Client: The target is the U11/U12 small nuclear ribonucleoprotein 25 kDa protein.

Target sequence: LTLVLPALCTLPELVTLEEVNSQIALEYGQAMTVRVCKMDGEIMPVVVVQNATVLDLKKAIQRYVQLRQEREGGIQHISWSYVWRTYYLTSAGEKLTDDRKKLRDYGIRNRDEVSFIKKLRQK

Starting binder: SIDEEIEELIKKVEKLMKTTDNPRIVRIFELILKAILNNRDNKEIAKELIKKLKKLIKKIKMS

Here is the predicted structure of the unmutated complex.
Amino acid sequence: LTLVLPALCTLPELVTLEEVNSQIALEYGQAMTVRVCKMDGEIMPVVVVQNATVLDLKKAIQRYVQLRQEREGGIQHISWSYVWRTYYLTSAGEKLTDDRKKLRDYGIRNRDEVSFIKKLRQK
Amino acid sequence: SIDEEIEELIKKVEKLMKTTDNPRIVRIFELILKAILNNRDNKEIAKELIKKLKKLIKKIKMS
């Protein structure tokens, strides 16, 4: 009990049911980790189900960032509509333009990298 | 009582954590226990988390 209780004090107070479900799914092979690379080089290990779509990945990125901000005590208001209007997600040189298409159909597998690339202006 | 149930589950989990060699399972146990303790006043959420903890314990003992 003592060893378990001290370890719990180092965990974030905000542990959600969704986060628990994600870790269980990852352990039992029903989920995978996508390494989302930010423009500054930081890697976000985002968890999605194995058959996730591009939309599912976008939603998972948003949840990951929101939870991290809440845990770090900062509040930055992110317009996700601006982000997705301004940037494509890209993997291995291919833009993930179809939100309904599965990540596996783009060849994205466990621990693969996905990054942001700025869209060209259409003026 | 739900408090007594939680205490018994903590004892079982602590014992399993000492015998398991999978650090991810240990992490998952820690996360579930943290979530249960943080949600003791919300019976619906606490019961769902307790159900998931019992399910995980059963899976570990069967593998």

Consultant: Every structure and outcome here is a computed prediction, with no lab measurement behind it.

Client: In the binder, methionine in place of Glu14, tyrosine of Ile32, valine of Ala35 and isoleucine of Leu56: keep or toss?

Consultant: Toss; predicted binding worsens. Neither version docks reliably, so contacts cannot say why.

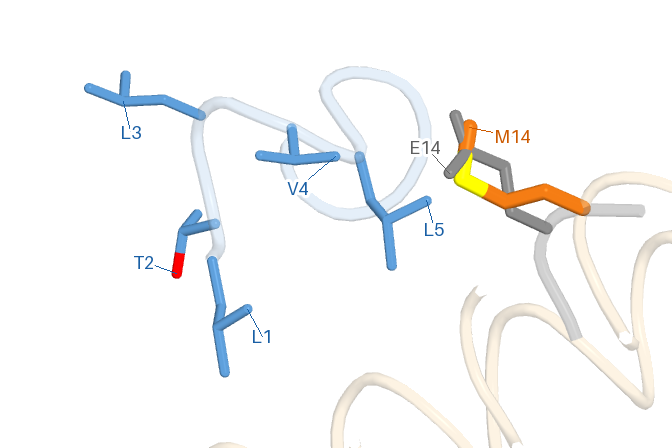
Methionine in place of Glu14 near target Leu1 to Leu5, with the old side chain gray, the new orange and the target blue. Each close-up shows one of several predicted models, with close polar atoms joined by dashes; a bond that most other predictions lack is treated as absent in the text.

Client: With tyrosine in place of Ile25, lysine of Ile28, phenylalanine of Glu30 and isoleucine of Leu37, should we expect improvement?

Consultant: No, expect a decline. These helix 2 mutations again leave no dependable interface to interpret.

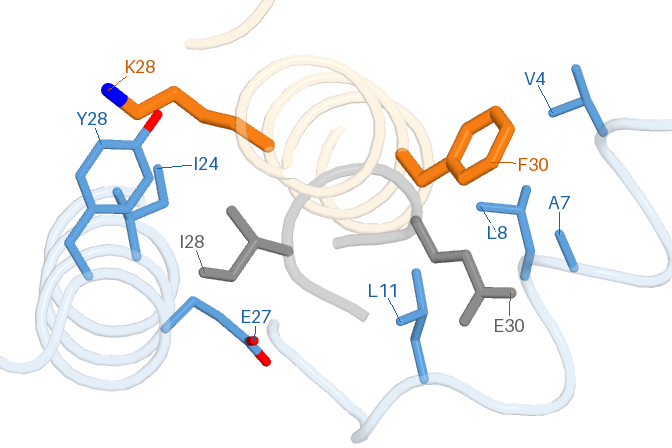
Phenylalanine in place of Glu30 and lysine of Ile28, near target Leu8 and Ile24.

Client: Is the binder improved by isoleucine in place of Glu7, leucine of Ile28 and isoleucine of Glu30?

Consultant: It appears so, greatly, in the prediction; this becomes the parent sequence. Helix 2 now docks, with Ile30 against target Val4, Ala7, Leu8 and Leu11, and Leu28 against target Gln23, Ile24 and Glu27. Ile7 makes no lasting contact. The nonpolar patch around position 30 probably suits isoleucine better than charged glutamate, though no mutation is tested alone.

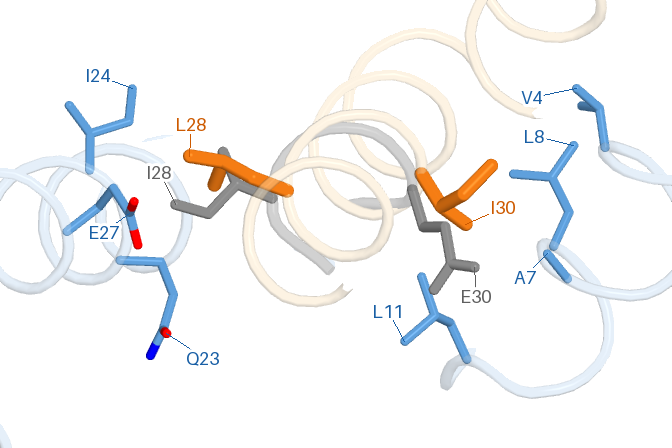
Isoleucine in place of Glu30 and leucine of Ile28, near target Val4, Leu8 and Ile24.

Client: Which way, if any, would alanine in place of Phe29 move binding?

Consultant: Upward, as modelled, so it joins the parent sequence. Neither side chain steadily touches the target, but binder Leu37 now meets target Leu8. Removing the bulky ring may let helix 2 settle better.

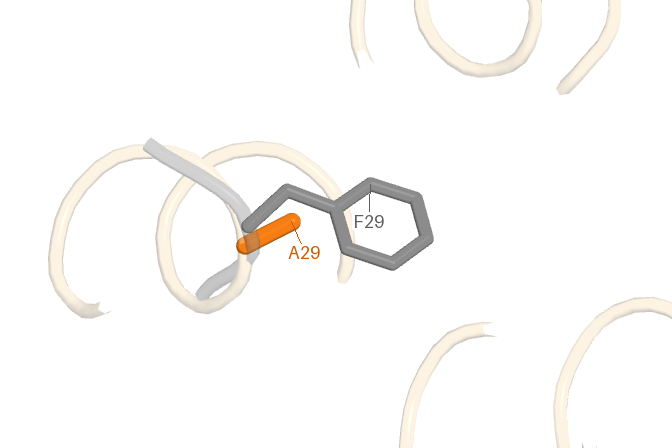
Alanine in place of Phe29, with no target residue close enough to draw.

Client: Alanine in place of Glu14, serine of Met17, lysine of Arg27 and glutamine of Asn38: keep or toss?

Consultant: Toss; predicted binding worsens. Alanine cannot make Glu14's hydrogen bonds to the backbone of target Thr2 to Val4, and serine loses Met17's packing against target Leu3 and Val4. Gln38 still bonds to target Val15 but releases target Glu13. Any of these losses could contribute.

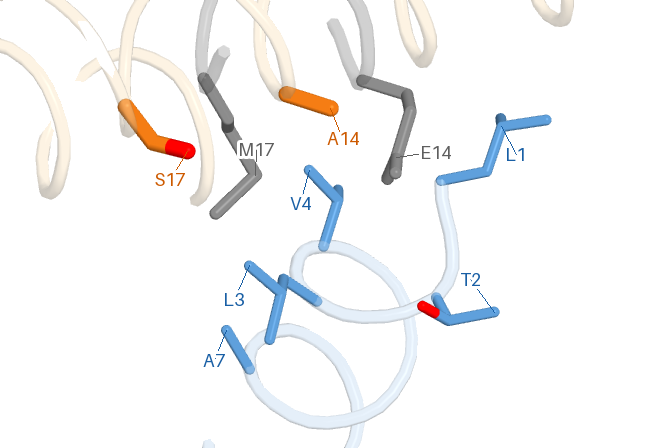
Alanine in place of Glu14 and serine of Met17, near target Leu1 to Val4.

Client: If we introduced serine in place of Asn22, leucine of Ile25, and isoleucine of both Leu53 and Leu56, should the binder improve?

Consultant: Yes, improvement is expected, and all four enter the parent sequence. Their own contacts hardly change, but Asn38, Ile45 and Lys59 gain packing against target Leu14, Leu17 and Glu27, respectively. That suggests an indirect adjustment of the helices.

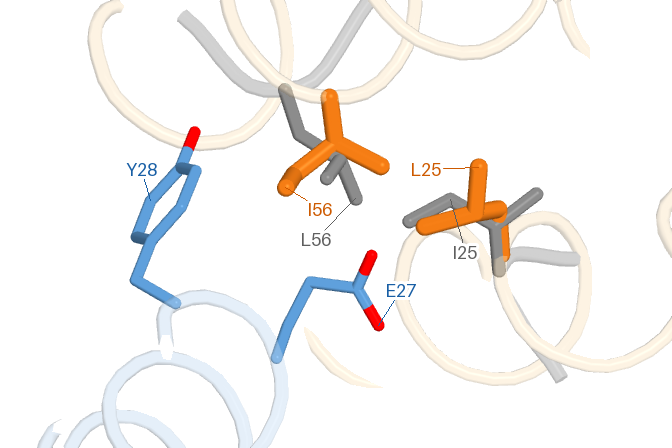
Leucine in place of Ile25 and isoleucine of Leu56, near target Glu27 and Tyr28.

Client: Is the binder improved by histidine in place of Arg24, valine of Leu31 and isoleucine of Leu37?

Consultant: It appears not; predicted binding falls sharply. Leu31 spans target Leu11, Val15, Val20 and Gln23, while the shorter valine reaches only the first. Arg24's salt bridge to target Glu27 becomes a hydrogen bond, and Ile37 merely grazes target Leu8.

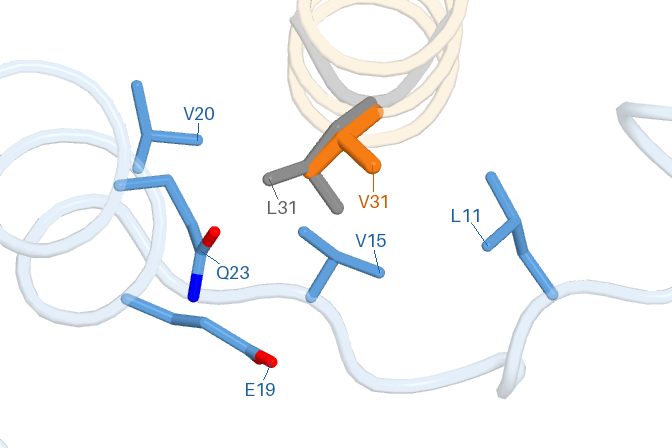
Valine in place of Leu31, near target Leu11, Val15 and Val20.

Client: Where would leucine in place of Ile10, phenylalanine of Val13, isoleucine of Glu14 and phenylalanine of Lys52 move binding?

Consultant: Far downward in the prediction, with no reliable docking. Isoleucine cannot replace Glu14's hydrogen bonds, one plausible cause.

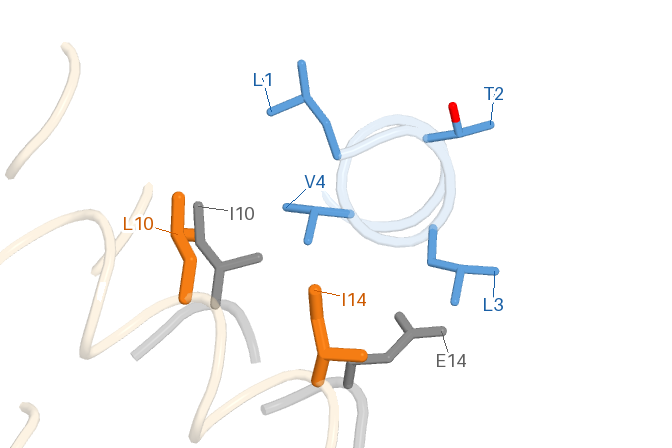
Isoleucine in place of Glu14 and leucine of Ile10, near target Leu1 to Val4.

Client: Tryptophan in place of each of Glu14, Met17 and Lys34: keep or toss?

Consultant: Toss; modelled binding is much worse. Glu14's hydrogen bonds vanish, and where Lys34 lies along target Leu8, Leu11, Glu13 and Val15, tryptophan retains only target Leu11. The binder shifts, perhaps to accommodate the large rings.

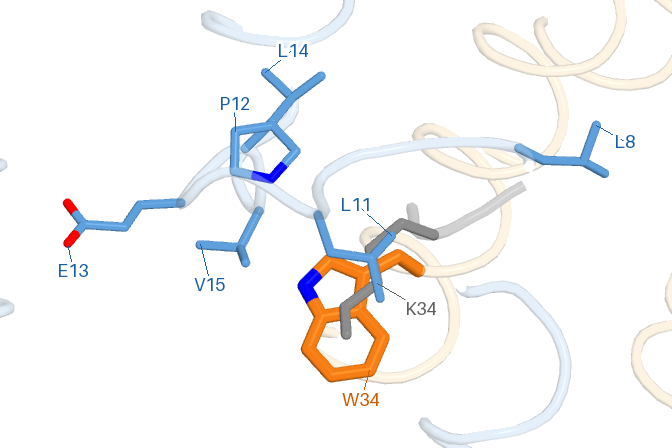
Tryptophan in place of Lys34, near target Leu8, Leu11 and Glu13.

Client: With leucine in place of Met17, tryptophan of Leu31, isoleucine of Leu49 and leucine of Lys55, should we expect improvement?

Consultant: No, expect a steep decline. Trp31 trades target Leu11 for target Glu19, Leu17 loses hold, and Glu14 drops its bonds to target Thr2 and Leu3. Added packing elsewhere apparently cannot offset a loosened helix 1.

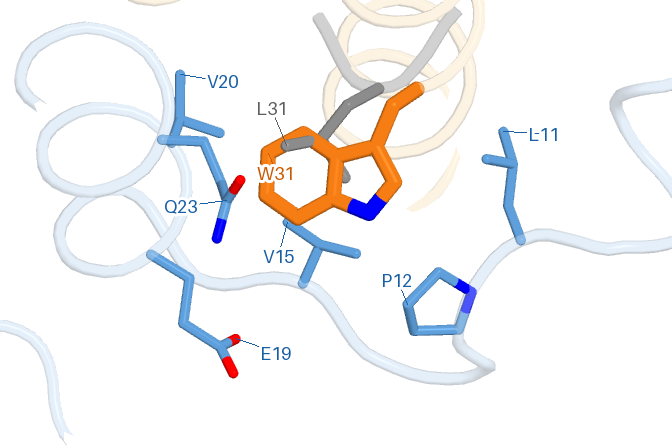
Tryptophan in place of Leu31, near target Leu11, Val15 and Glu19.

Client: Is the binder improved by valine in place of Ile30, asparagine of Ile32, lysine of Ile45 and tyrosine of Leu49?

Consultant: It appears not; predicted binding plunges and the placement becomes uncertain. In the parent sequence, Ile32 covers target Ile24, while Ile45 and Leu49 cover target Leu17. More polar replacements probably suit those greasy surfaces poorly.

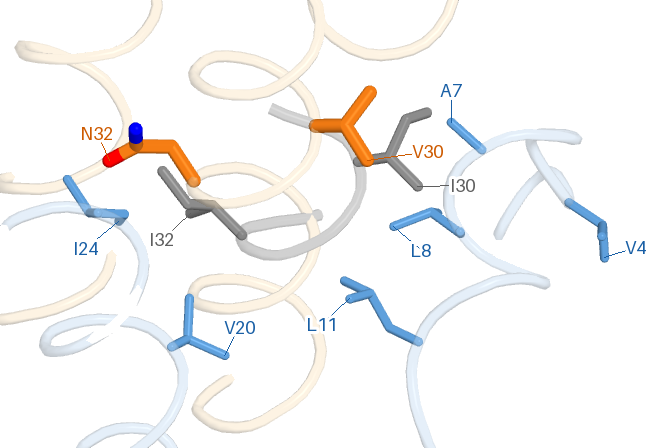
Valine in place of Ile30 and asparagine of Ile32, near target Leu8 and Ile24.

Client: In what direction would lysine in place of Leu25 move binding?

Consultant: Downward, as computed. Lysine gains a salt bridge to target Glu27, yet Ile30, Leu31 and Ile32 lose target Val4, Val20 and Ile24, respectively. This single-mutation trial suggests that a new charge pair can cost more in rearranged packing than it returns.

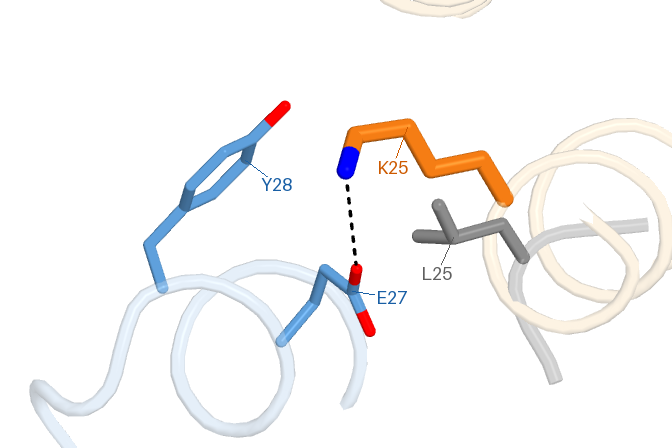
Lysine in place of Leu25, near target Glu27 and Tyr28.

Client: Tyrosine in place of Ile10, and methionine of both Ala35 and Asn38: keep or toss?

Consultant: Toss; expected binding drops heavily. Met35 gains packing on target Thr16, Leu17 and Val20, but Met38 cannot make Asn38's hydrogen bonds to the backbone of target Glu13 and Val15. The binder shifts, and Glu14 loses some bonds too.

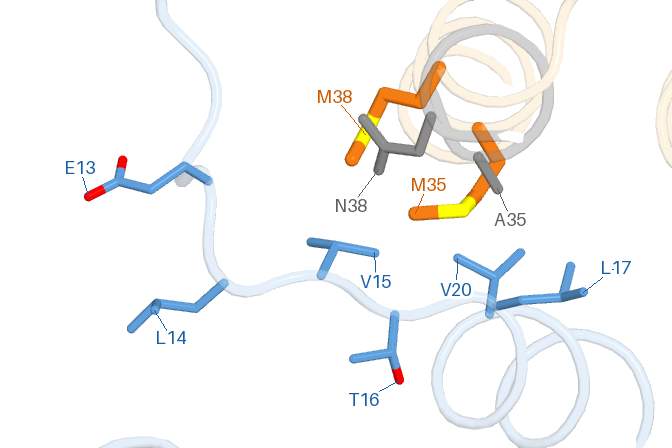
Methionine in place of Ala35 and Asn38, near target Glu13 to Leu17.

Client: If we introduced alanine in place of both Glu14 and Leu49, and arginine of Lys59, should the binder improve?

Consultant: No, expect a large decline. Arg59 preserves the salt bridge to target Glu27, so the likelier causes are Glu14's missing hydrogen bonds and Ala49's poor reach toward target Leu17.

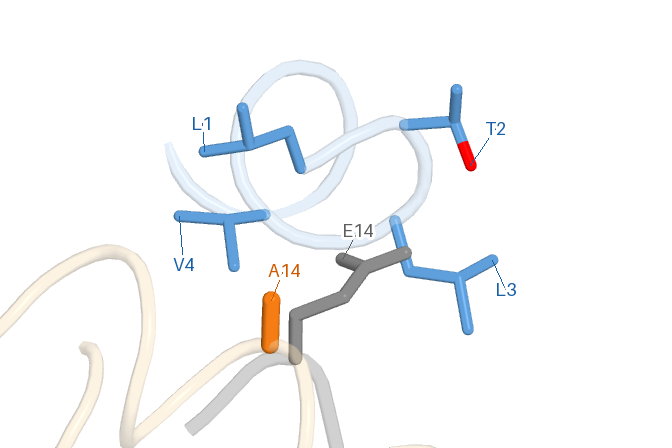
Alanine in place of Glu14, near target Leu1 to Val4.

Client: Is the binder improved by glutamate in place of Leu28, valine of Ile32, arginine of Lys34 and histidine of Lys52?

Consultant: It appears not; modelled binding is far worse, with no trustworthy placement. Glu28 would put negative charge beside target Ile24 and Glu27, a possible mismatch.

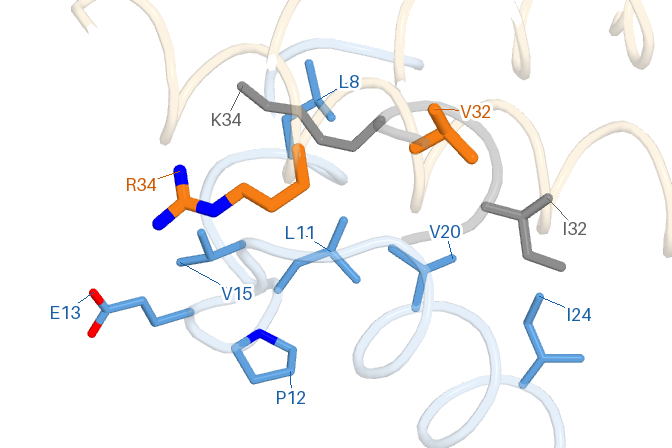
Arginine in place of Lys34 and valine of Ile32, near target Glu13 and Ile24.

Client: Which way would phenylalanine in place of Leu25, methionine of Leu28, alanine of Leu49 and arginine of Lys52 move binding?

Consultant: Steeply downward, as predicted. All four original residues touch the target, around its Leu17, Ile24 and Glu27, but docking becomes too uncertain to assign blame.

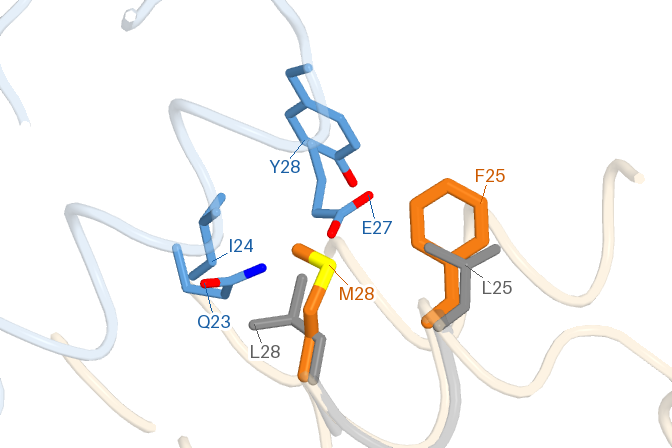
Methionine in place of Leu28 and phenylalanine of Leu25, near target Ile24 and Glu27.

Client: Phenylalanine in place of Leu33, methionine of Leu37 and glycine of Leu49: keep or toss?

Consultant: Toss; predicted binding worsens greatly, and no clear docking remains. Leu33 and Leu37 both rest on target Leu8 and may be hard to replace. Glycine removes the side chain meeting target Leu17 and could destabilize helix 3.

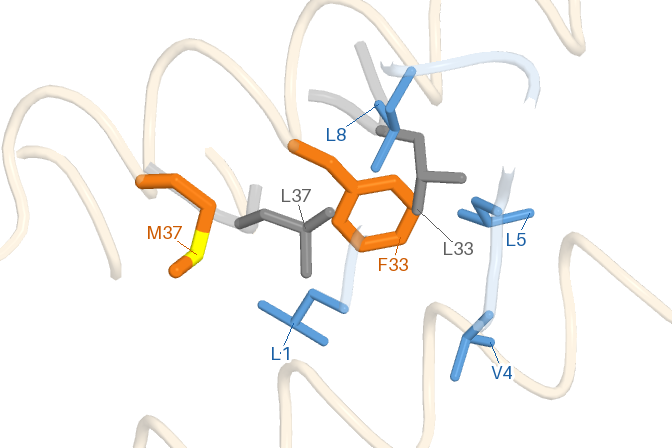
Phenylalanine in place of Leu33 and methionine of Leu37, near target Leu5 and Leu8.

Client: With alanine in place of both Glu14 and Met17, and arginine of Lys54, should we expect improvement?

Consultant: No, expect a severe decline. Position 54 stays off the interface, so the probable cause is helix 1 losing hydrogen bonds and most packing along target Leu1 to Val4.

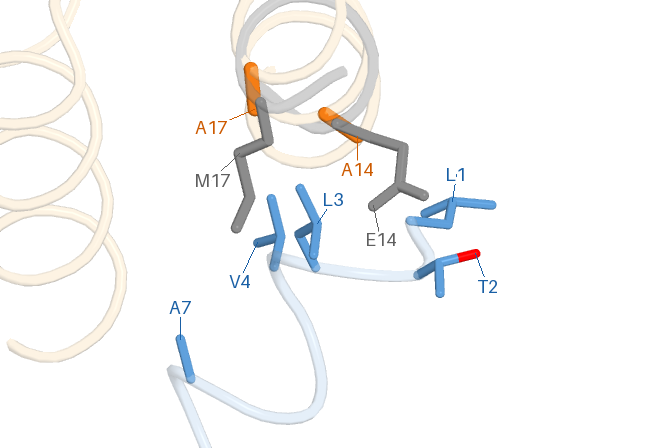
Alanine in place of Glu14 and Met17, near target Leu1 to Val4.

Client: Which design is best overall?

Consultant: The parent sequence from trial 6, predicted to bind far better than the start. It carries Ile7, Ser22, Leu25, Leu28, Ala29, Ile30, Ile53 and Ile56.

Final binder: SIDEEIIELIKKVEKLMKTTDSPRLVRLAILILKAILNNRDNKEIAKELIKKIKKIIKKIKMS

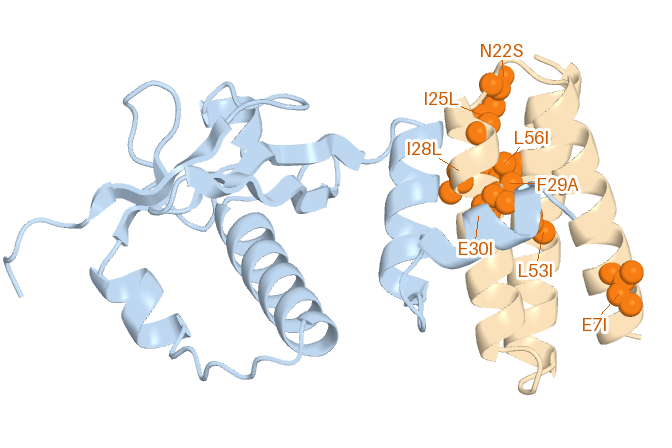
The final complex, with the target pale blue, the binder pale orange and mutated side chains as orange spheres.

Client: What does this target want from a binder?

Consultant: The predictions favor a broad aliphatic face: Val13 and Met17 at target Val4; Ile30, Leu33 and Leu37 around target Leu8; Leu31 between target Leu11 and Val20; Leu28 and Ile32 at target Ile24; and Ile45 and Leu49 at target Leu17.

Around that face, they favor Glu14 and Asn38 hydrogen-bonding to exposed target backbone, Lys34 lying along the target's loop, and positive Arg24 and Lys59 pairing with target Glu27. They prefer alanine to phenylalanine at binder position 29, and leucine to lysine at 25. The combined mutations argue, less directly, against removing the hydrogen-bonding side chains, shortening or charging the nonpolar ones, and crowding the interface with aromatic rings.